Mutations in a nanobody designed against an acylphosphatase-like domain-containing protein from Anaerolineae

Target sequence: MSEAWTYEIEVQGRIGERWAHWFDDMLVTARGEAQSARTTLTGTVADQAALLGLLQKLYTLGLPLLLVRRK

Starting nanobody sequence: QVQLQESGGGLVQAGGSLRLSCATSTHISSFKSVAWFRQAPGKEREFVAVLFLRGGLTDYANSVKNRFTISRDNAKNTVYLQMNSLKPEDTAVYYCAAGSSFAITDDADDYDNWGQGTQVTVSS

Here is the predicted structure of the unmutated complex.
């Protein structure tokens, strides 16, 4: 059985609401505009494999990763 | 200045197929995404499909899912929209748009490079 943790992940840019479902149960919150825009994904991630999958998805969308924090 | 040019529109009977093309003046990989929007008379421009170029991920509006396919040919700097099983409600001007910013949206205002559009008319 895997140990789940709550993560906060921040990327540069805006992720529109239509694509929030790509990130499963993560709460997706965008703030700011243009070059200062950032998007925070917060939620429980089941294990490290799920975390890597989420980060890979963000990478394939071309969004620079700014922060990964386990809460 | 980046130029986008749509082609392939026309008149087609319901149930038919068309393939739209969006040719770019620069290497297609200089964009983060290429999307198709459409606008029917008296309506606002609506999202149709998007291709995210780094990973090849795609997404579609529910109204066209399983009927339309977005794809690309890097050698030709061209993105395609294959439209199958066309319905009269697909009648619209189709626009391609390219995003170079860090924005992943279906909001037309987040795209800064647009073509002039190509008309698709589906008769019953």

Residues were numbered sequentially along each chain, not by an antibody scheme. The site on the target comprised a stretch of accessible backbone from Arg14 to Gly16, the helical residues Arg18, Trp19 and Trp22, and a largely nonpolar segment from Tyr59 to Pro64. The nanobody's CDR3 loop hydrogen-bonded to that backbone and formed salt bridges with target Arg14 and Arg18. CDR2 lay against the target's tryptophans and its Tyr59 to Leu61, while binder framework residues Phe47 and Tyr60 met target Arg18.

All structures and binding effects described here were predicted by computation, not measured. Each mutant was made from the working design, the best binder up to that point.

1. Thr105 was changed to Met and Asp110 to Gln, both in CDR3. Thr105 had only grazed target Gly16 and Trp19, whereas Asp110 had formed a salt bridge with target Arg14. The mutant's affinity was estimated to be lower than that of the working design. Its binding position could not be modelled reliably. Loss of the charge pair or the added bulk of methionine may have been responsible.

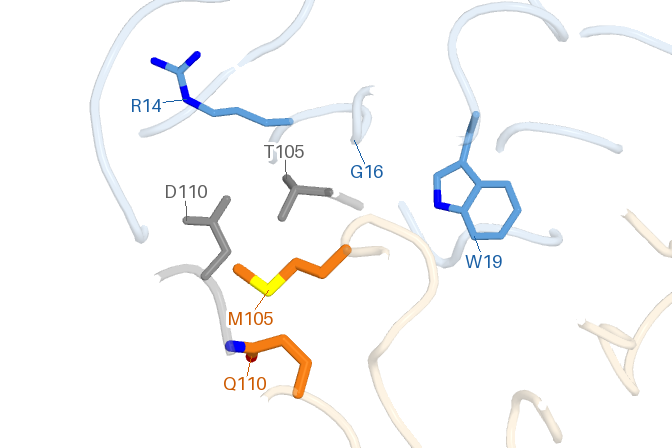
Thr105 to Met and Asp110 to Gln near target Arg14, Gly16 and Trp19, with old side chains gray, new ones orange and target residues blue. Dashes in these pictures mark polar contacts in a single prediction; a bond that most other predictions lack is treated as absent in the text.

2. In CDR2, Leu57 was changed to Ile and Asp59 to Ser. Both had rested against target Trp22, and Asp59 had hydrogen-bonded to target Trp19. Predicted binding moved neither up nor down, and the working design was retained. Ser59 kept the hydrogen bond and touched both tryptophans, Ile57 additionally reached target Thr60 and Leu61, and binder Ile104 met target Ile15. The added contacts brought no evident benefit, but the hydrogen bond apparently did not need a charged partner.

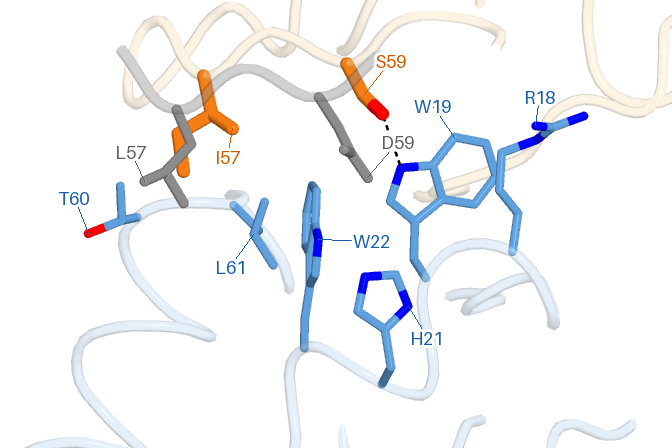
Leu57 to Ile and Asp59 to Ser near target Trp19, Trp22, Thr60 and Leu61.

3. In CDR3, Phe102 was changed to His and Asp106 to Glu. Phe102 had lain against target Gln12 and Pro64, its backbone bonded to that of target Arg14. Asp106 had formed a salt bridge with target Arg18 and touched target Trp19. When these mutations were introduced, predicted binding was weakened. No dependable complex emerged. Histidine may have been too polar for the proline surface, or glutamate too long for the existing salt bridge.

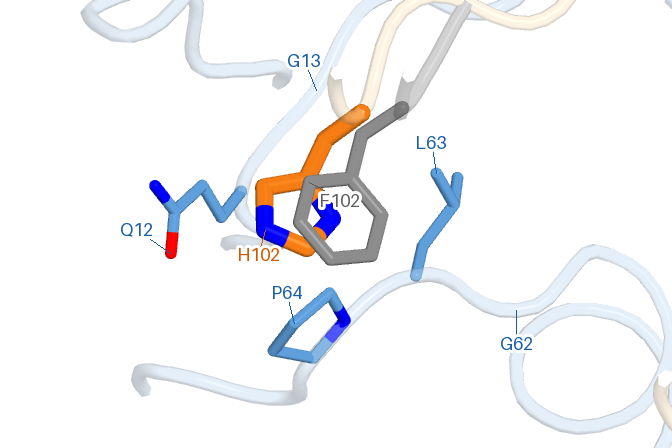
Phe102 to His near target Gln12, Leu63 and Pro64.

4. Arg54 in CDR2 was changed to Lys, and Ile104 in CDR3 to Asp. Arg54 had contacted target Tyr59 and Thr60, hydrogen-bonding to the tyrosine's backbone. Ile104 had sat among target Trp19, Leu61 and Leu63, with main-chain bonds to target Arg14 and Gly16. For this mutant, modelled association was disfavored relative to the working design. Its contacts remained uncertain. Burying a carboxylate among nonpolar residues was a likely cost, although lysine may have contributed.

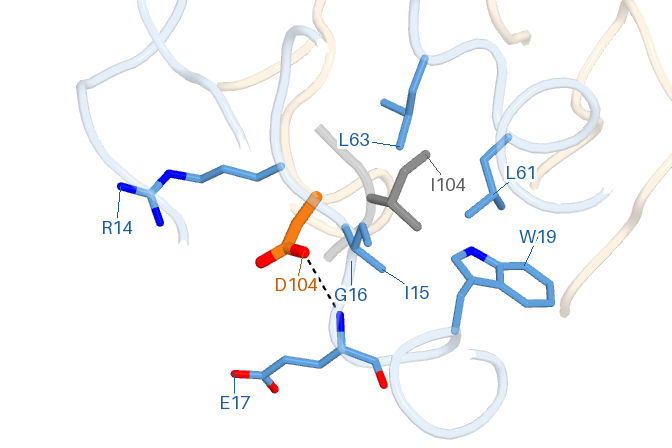
Ile104 to Asp near target Trp19, Leu61 and Leu63.

5. Phe102 was changed to Ile and Thr105 to Val. The phenyl ring had covered target Gln12 and Pro64, and the threonine had lightly brushed target Gly16 and Trp19. Interaction with the target was predicted to be disfavored. The binder could not be placed with confidence. Isoleucine branches close to the main chain and may have disturbed the pairing with target Arg14, while valine removed a hydroxyl that could have helped shape the loop.

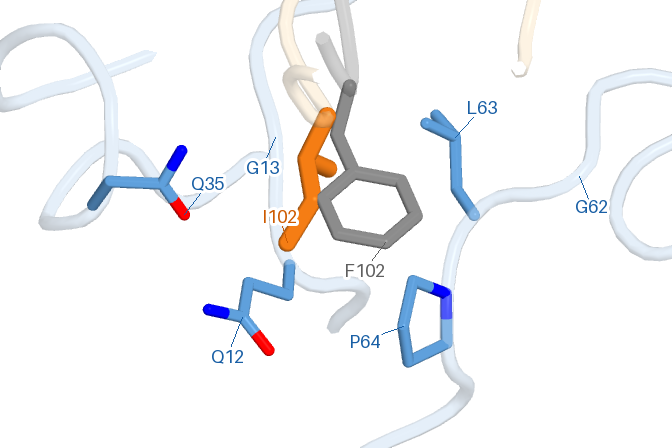
Phe102 to Ile near target Gln12, Leu63 and Pro64.

6. Ile104 was changed to Pro and Thr105 to Gly. Ile104 had paired with the backbone of target Arg14 and Gly16, while Thr105 had made only marginal contact. Affinity was estimated to be lower than that of the working design. No reliable arrangement was found. Proline lacks the amide hydrogen used in backbone pairing and glycine adds flexibility, so either could have unsettled CDR3.

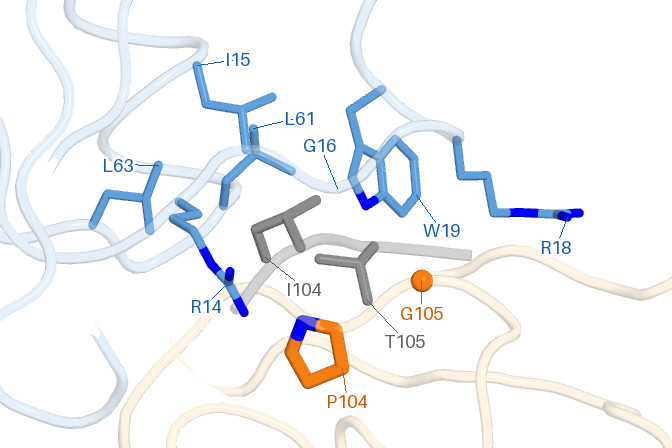
Ile104 to Pro and Thr105 to Gly near target Arg14, Gly16 and Trp19.

7. Gly55 in CDR2 was changed to Ser, and Thr105 to Ile. Gly55 had scarcely reached target Thr60, and Thr105 had skirted target Gly16 and Trp19. Per the model, binding moved downward. The bound geometry was uncertain, and the faint original contacts did not explain the loss. An effect on the shape of either loop was possible.

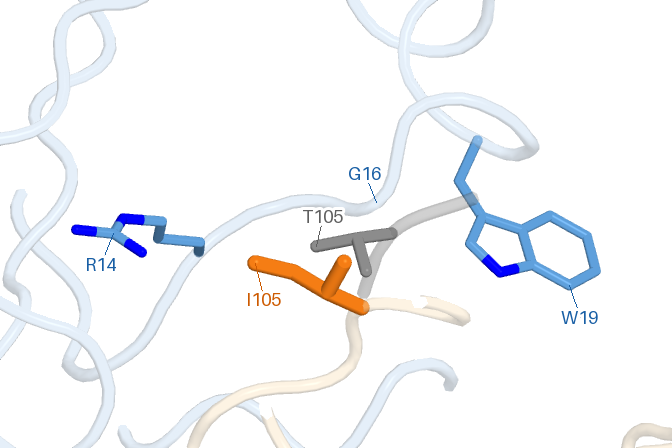
Thr105 to Ile near target Arg14, Gly16 and Trp19.

8. Thr105 was changed to Ala and Asp106 to Lys. Thr105 had hardly engaged the target, whereas Asp106 had paired with target Arg18. Introducing these mutations weakened computed binding. No trustworthy complex resulted. Lysine would have put a positive charge beside the arginine, making repulsion a plausible cause, though the alanine was not tested separately.

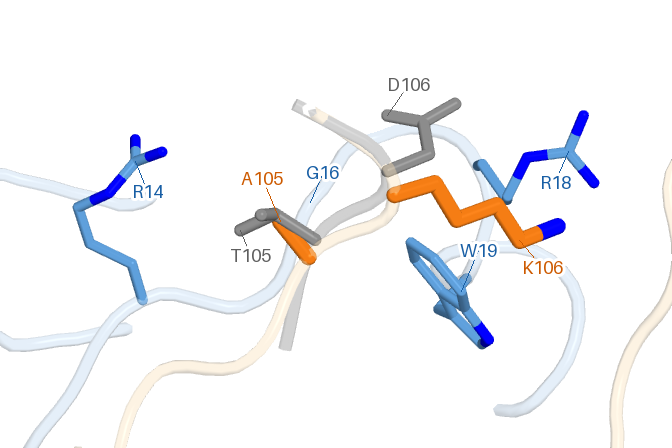
Thr105 to Ala and Asp106 to Lys, overlaid on the earlier design's pose, near target Arg18 and Trp19.

9. Leu53 in CDR2 was changed to Ile, and Ala103 in CDR3 to Tyr. Leu53 had made no consistent target contact, and Ala103 had just reached target Arg14. For this binder, predicted association was favored over the working design, and both mutations were carried forward. Tyr103 lay against target Arg14, Ala34 and Ala37 and hydrogen-bonded to the Ala34 backbone. Ile53 still made no regular contact, so the gain probably came from the tyrosine, whose ring and hydroxyl could span neighboring target loops, although it was not tested alone.

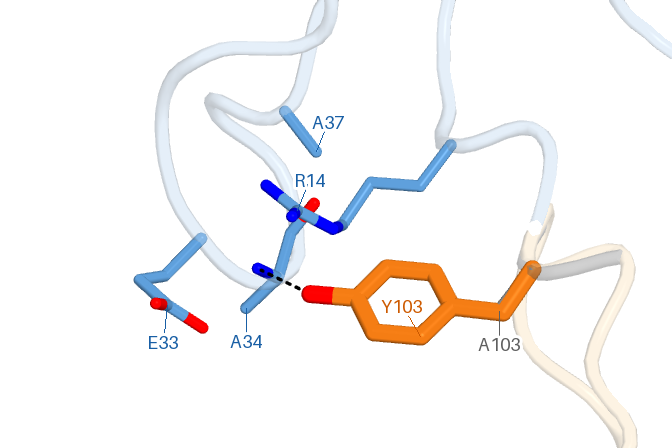
Ala103 to Tyr near target Arg14, Glu33, Ala34 and Ala37.

10. Val50 in CDR2 was changed to Trp, and Ile104 to Leu. Val50 had grazed target Trp19, and Ile104 had nestled among target Trp19, Leu61 and Leu63. Interaction was predicted to be disfavored. Trp50 met target Trp19 and Trp22, Leu104 kept the isoleucine's contacts and added target Ile15 and Trp22, and binder Asp110 regained a salt bridge with target Arg14. However, binder Phe52 lost target Trp19, and binder Arg54 lost target Tyr59 and Gly62. The new side chains may have crowded CDR2 out of its earlier fit.

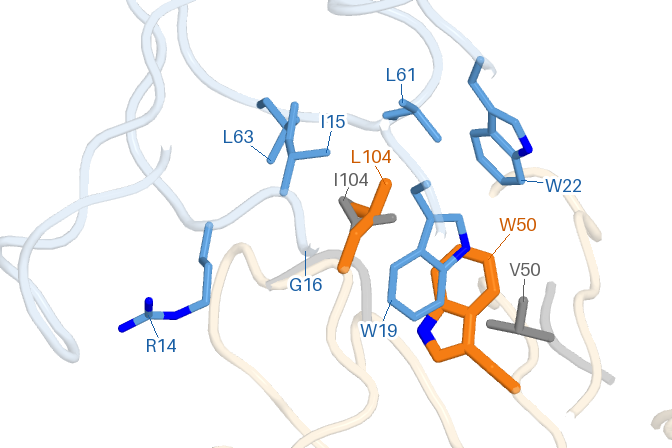
Val50 to Trp and Ile104 to Leu near target Ile15, Trp19, Trp22 and Leu61.

11. Phe102 was changed to Trp and Asp106 to Tyr. The former had contacted target Gln12 and Pro64, and the latter had paired with target Arg18. Affinity was estimated to be far lower than that of the working design. The mutant had no well-defined position on the target. Tyrosine could not supply the salt bridge, and the indole may have been too large for the space beside the proline.

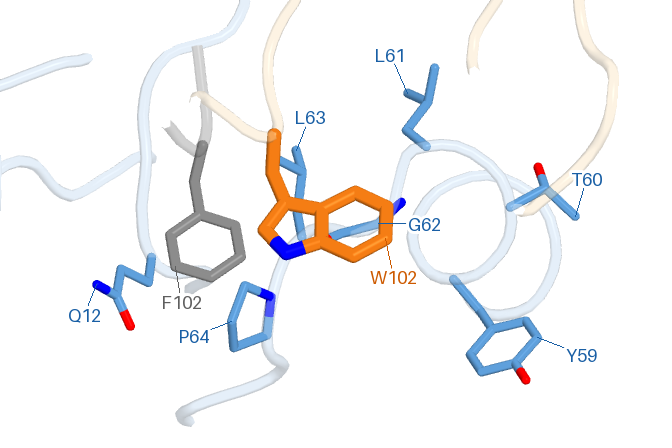
Phe102 to Trp, overlaid on the earlier design's pose, near target Gln12, Leu63 and Pro64.

12. Phe102 was changed to Glu and Thr105 to Ile. Phe102 had rested on target Gln12 and Pro64, and Thr105 had brushed target Trp19. Modelled binding moved sharply downward. New contacts could not be assigned. A charge probably suited the proline surface poorly, but Ile105 had also accompanied the loss in mutant 7 and may have contributed.

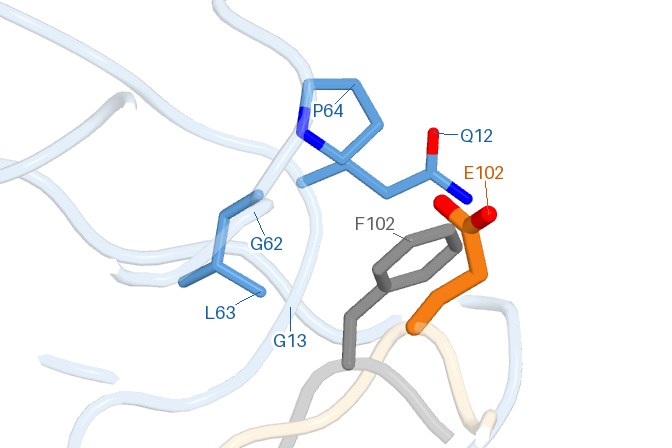
Phe102 to Glu near target Gln12, Leu63 and Pro64.

13. In CDR3, Ser101 was changed to Leu and Phe102 to Leu. Ser101 had lacked a lasting target contact, while Phe102 had covered target Gln12 and Pro64. When the pair was introduced, predicted binding improved, and this mutant became the working design. Leu101 reached target Ala34. Leu102 kept the ring's contacts and the backbone bond to target Arg14, and added target Leu63. Binder Phe52 lost target Leu61 and binder Arg54 lost target Tyr59, but better nonpolar fit by one or both leucines apparently outweighed this.

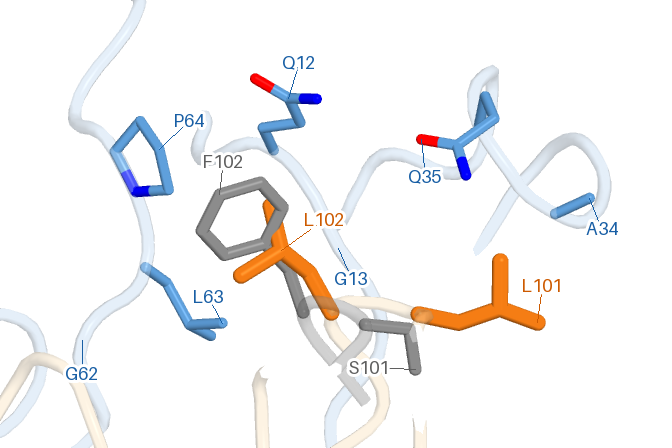
Ser101 to Leu and Phe102 to Leu near target Gln12, Ala34, Leu63 and Pro64.

14. Leu102 was changed to Ile and Ile104 to Leu. Both had touched target Leu63 and bonded to the backbone of target Arg14. Computed association was disfavored relative to the working design. Ile102 only skimmed target Arg14, and Leu104 kept its nonpolar contacts but held a backbone bond only to target Gly16. In CDR2, Phe52 replaced Leu57 against target Trp22, and Gly55 bonded to the backbone of target Thr60. Because composition was unchanged, the location of side-chain branching seemed to matter for backbone pairing.

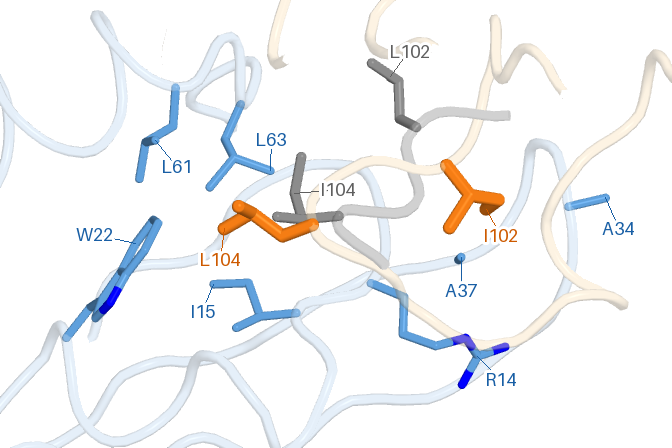
Leu102 to Ile and Ile104 to Leu near target Arg14, Ile15, Leu61 and Leu63.

15. Leu102 was changed to Ile and Tyr103 to Lys. Leu102 had contacted target Gln12, Leu63 and Pro64, and Tyr103 had spanned target Arg14, Ala34 and Ala37. Interaction was predicted to be strongly disfavored. No reliable complex was obtained. Lysine removed the ring and its hydroxyl and may have repelled the arginine, compounding any cost of isoleucine at 102.

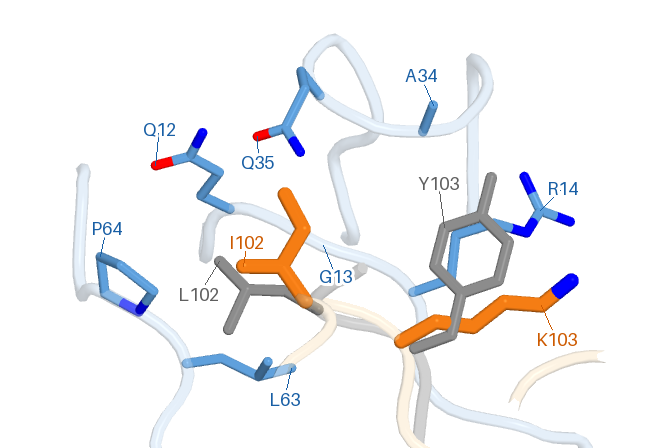
Leu102 to Ile and Tyr103 to Lys near target Gln12, Arg14, Ala34 and Pro64.

16. In CDR3, Ser100 was changed to Arg and Leu101 to Val. Ser100 had grazed target Gln35, and Leu101 had leaned on target Ala34. Affinity was estimated to be lower than that of the working design. The new residues made the same contacts as the old, although binder Tyr103 lost target Ala37. This small difference did not clearly explain the result.

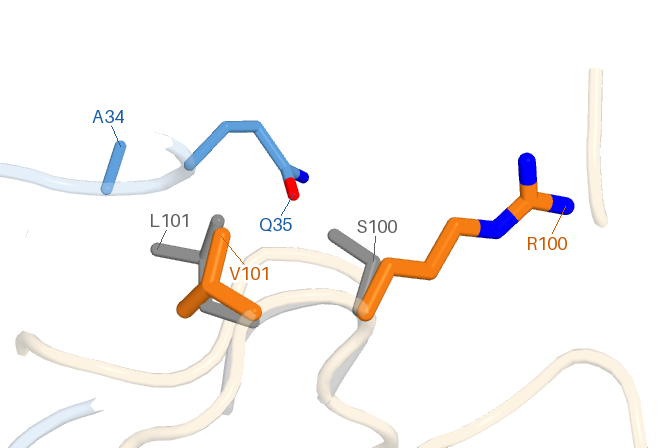
Ser100 to Arg and Leu101 to Val near target Ala34 and Gln35.

17. Ile104 was changed to Ala and Thr105 to Trp. Ile104 had filled the space among target Trp19, Leu61 and Leu63, while Thr105 had only just reached that tryptophan. Per the model, binding moved steeply downward. The bound arrangement remained unresolved. Alanine probably left the hydrophobic space unfilled, and the loop may not have accommodated a tryptophan.

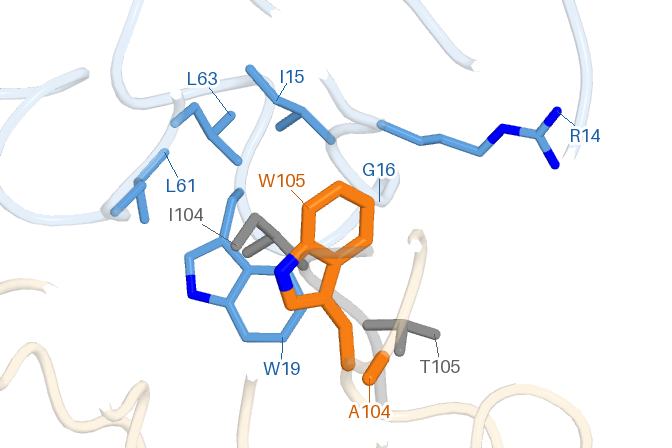
Ile104 to Ala and Thr105 to Trp, overlaid on the earlier design's pose, near target Trp19, Leu61 and Leu63.

18. Phe52 in CDR2 was changed to Gln, and Leu102 back to Phe. Phe52 had lain against target Trp19, and Leu102 against target Gln12, Leu63 and Pro64. With these mutations introduced, predicted binding was greatly weakened. The binder could not be positioned reliably. Since earlier designs had accommodated Phe102, loss of aromatic contact at 52 was the likelier main cause, though the reversion may have added to it.

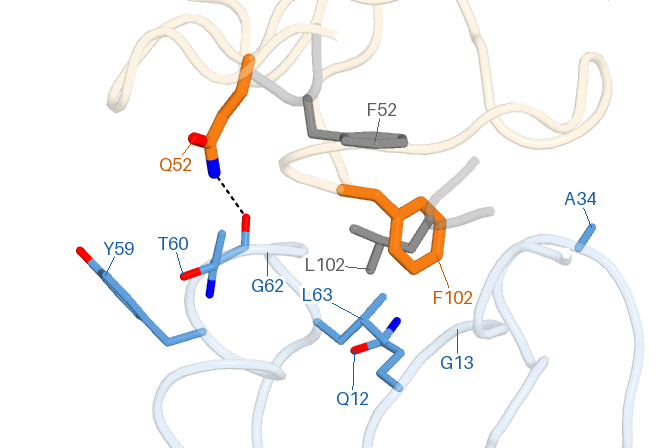
Phe52 to Gln and Leu102 to Phe near target Gln12, Tyr59, Thr60 and Leu63.

19. In CDR2, Arg54 was changed to Asn and Leu57 to Ser. In the working design, Arg54 had contacted target Gly62, and Leu57 target Trp22 and Thr60. Predicted association was favored over the working design, and both mutations were kept. Asn54 only brushed target Gly62, but Ser57 hydrogen-bonded to the backbone and side chain of target Thr60. Binder Val50, Phe52 and Ile104 gained contact with target Trp19, Leu61 and Ile15, respectively, while binder Tyr103 lost target Ala37. The smaller polar residues may together have let CDR2 settle closer.

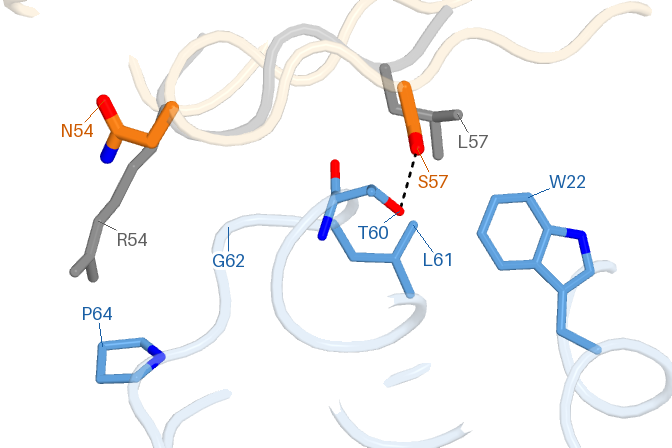
Arg54 to Asn and Leu57 to Ser near target Trp22, Thr60 and Gly62.

The best design was mutant 19, which carried Leu53 to Ile, Arg54 to Asn, Leu57 to Ser, Ser101 to Leu, Phe102 to Leu and Ala103 to Tyr. It was predicted to bind far better than the starting nanobody, and its interface was modelled with confidence.

Final nanobody sequence: QVQLQESGGGLVQAGGSLRLSCATSTHISSFKSVAWFRQAPGKEREFVAVLFINGGSTDYANSVKNRFTISRDNAKNTVYLQMNSLKPEDTAVYYCAAGSLLYITDDADDYDNWGQGTQVTVSS

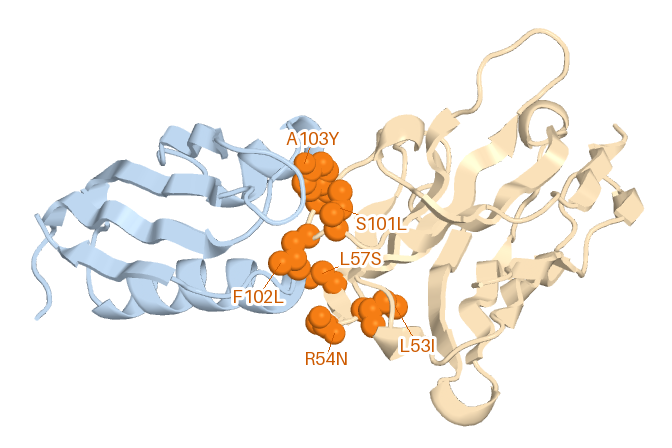
The whole final complex, with the target pale blue, the binder pale orange and side chains that differ from the start shown as orange spheres.

Overall, the predictions favored a CDR3 that paired with the backbone of target Arg14 and Gly16 and surrounded that pairing with well-fitted side chains. These were leucine at binder position 101 against target Ala34 and Gln35, leucine at 102 against target Gln12, Leu63 and Pro64, and tyrosine at 103 between target Arg14 and Ala34. Isoleucine at 104 occupied the hydrophobic cluster of target Ile15, Trp19, Leu61 and Leu63, and aspartate at 106 matched the charge of target Arg18, which binder Phe47 and Tyr60 also engaged. In CDR2, the predictions favored an aromatic residue at 52 and a hydrogen-bond acceptor at 59, both facing target Trp19, together with asparagine at 54 and a small hydroxyl-bearing residue at 57 for target Thr60.

The predictions disfavored mutants with polar, β-branched or oversized residues at binder position 102, lysine at 103 or 106 beside the target's arginines, tryptophan at 50 or glutamine at 52. Every mutant that replaced binder Ile104, Thr105 or Asp106 also fared worse, even though Thr105 made little contact. Because mutations were always made in pairs, these preferences remained inferences, but they pointed to preserving backbone pairing and side-chain fit over simply adding bulk.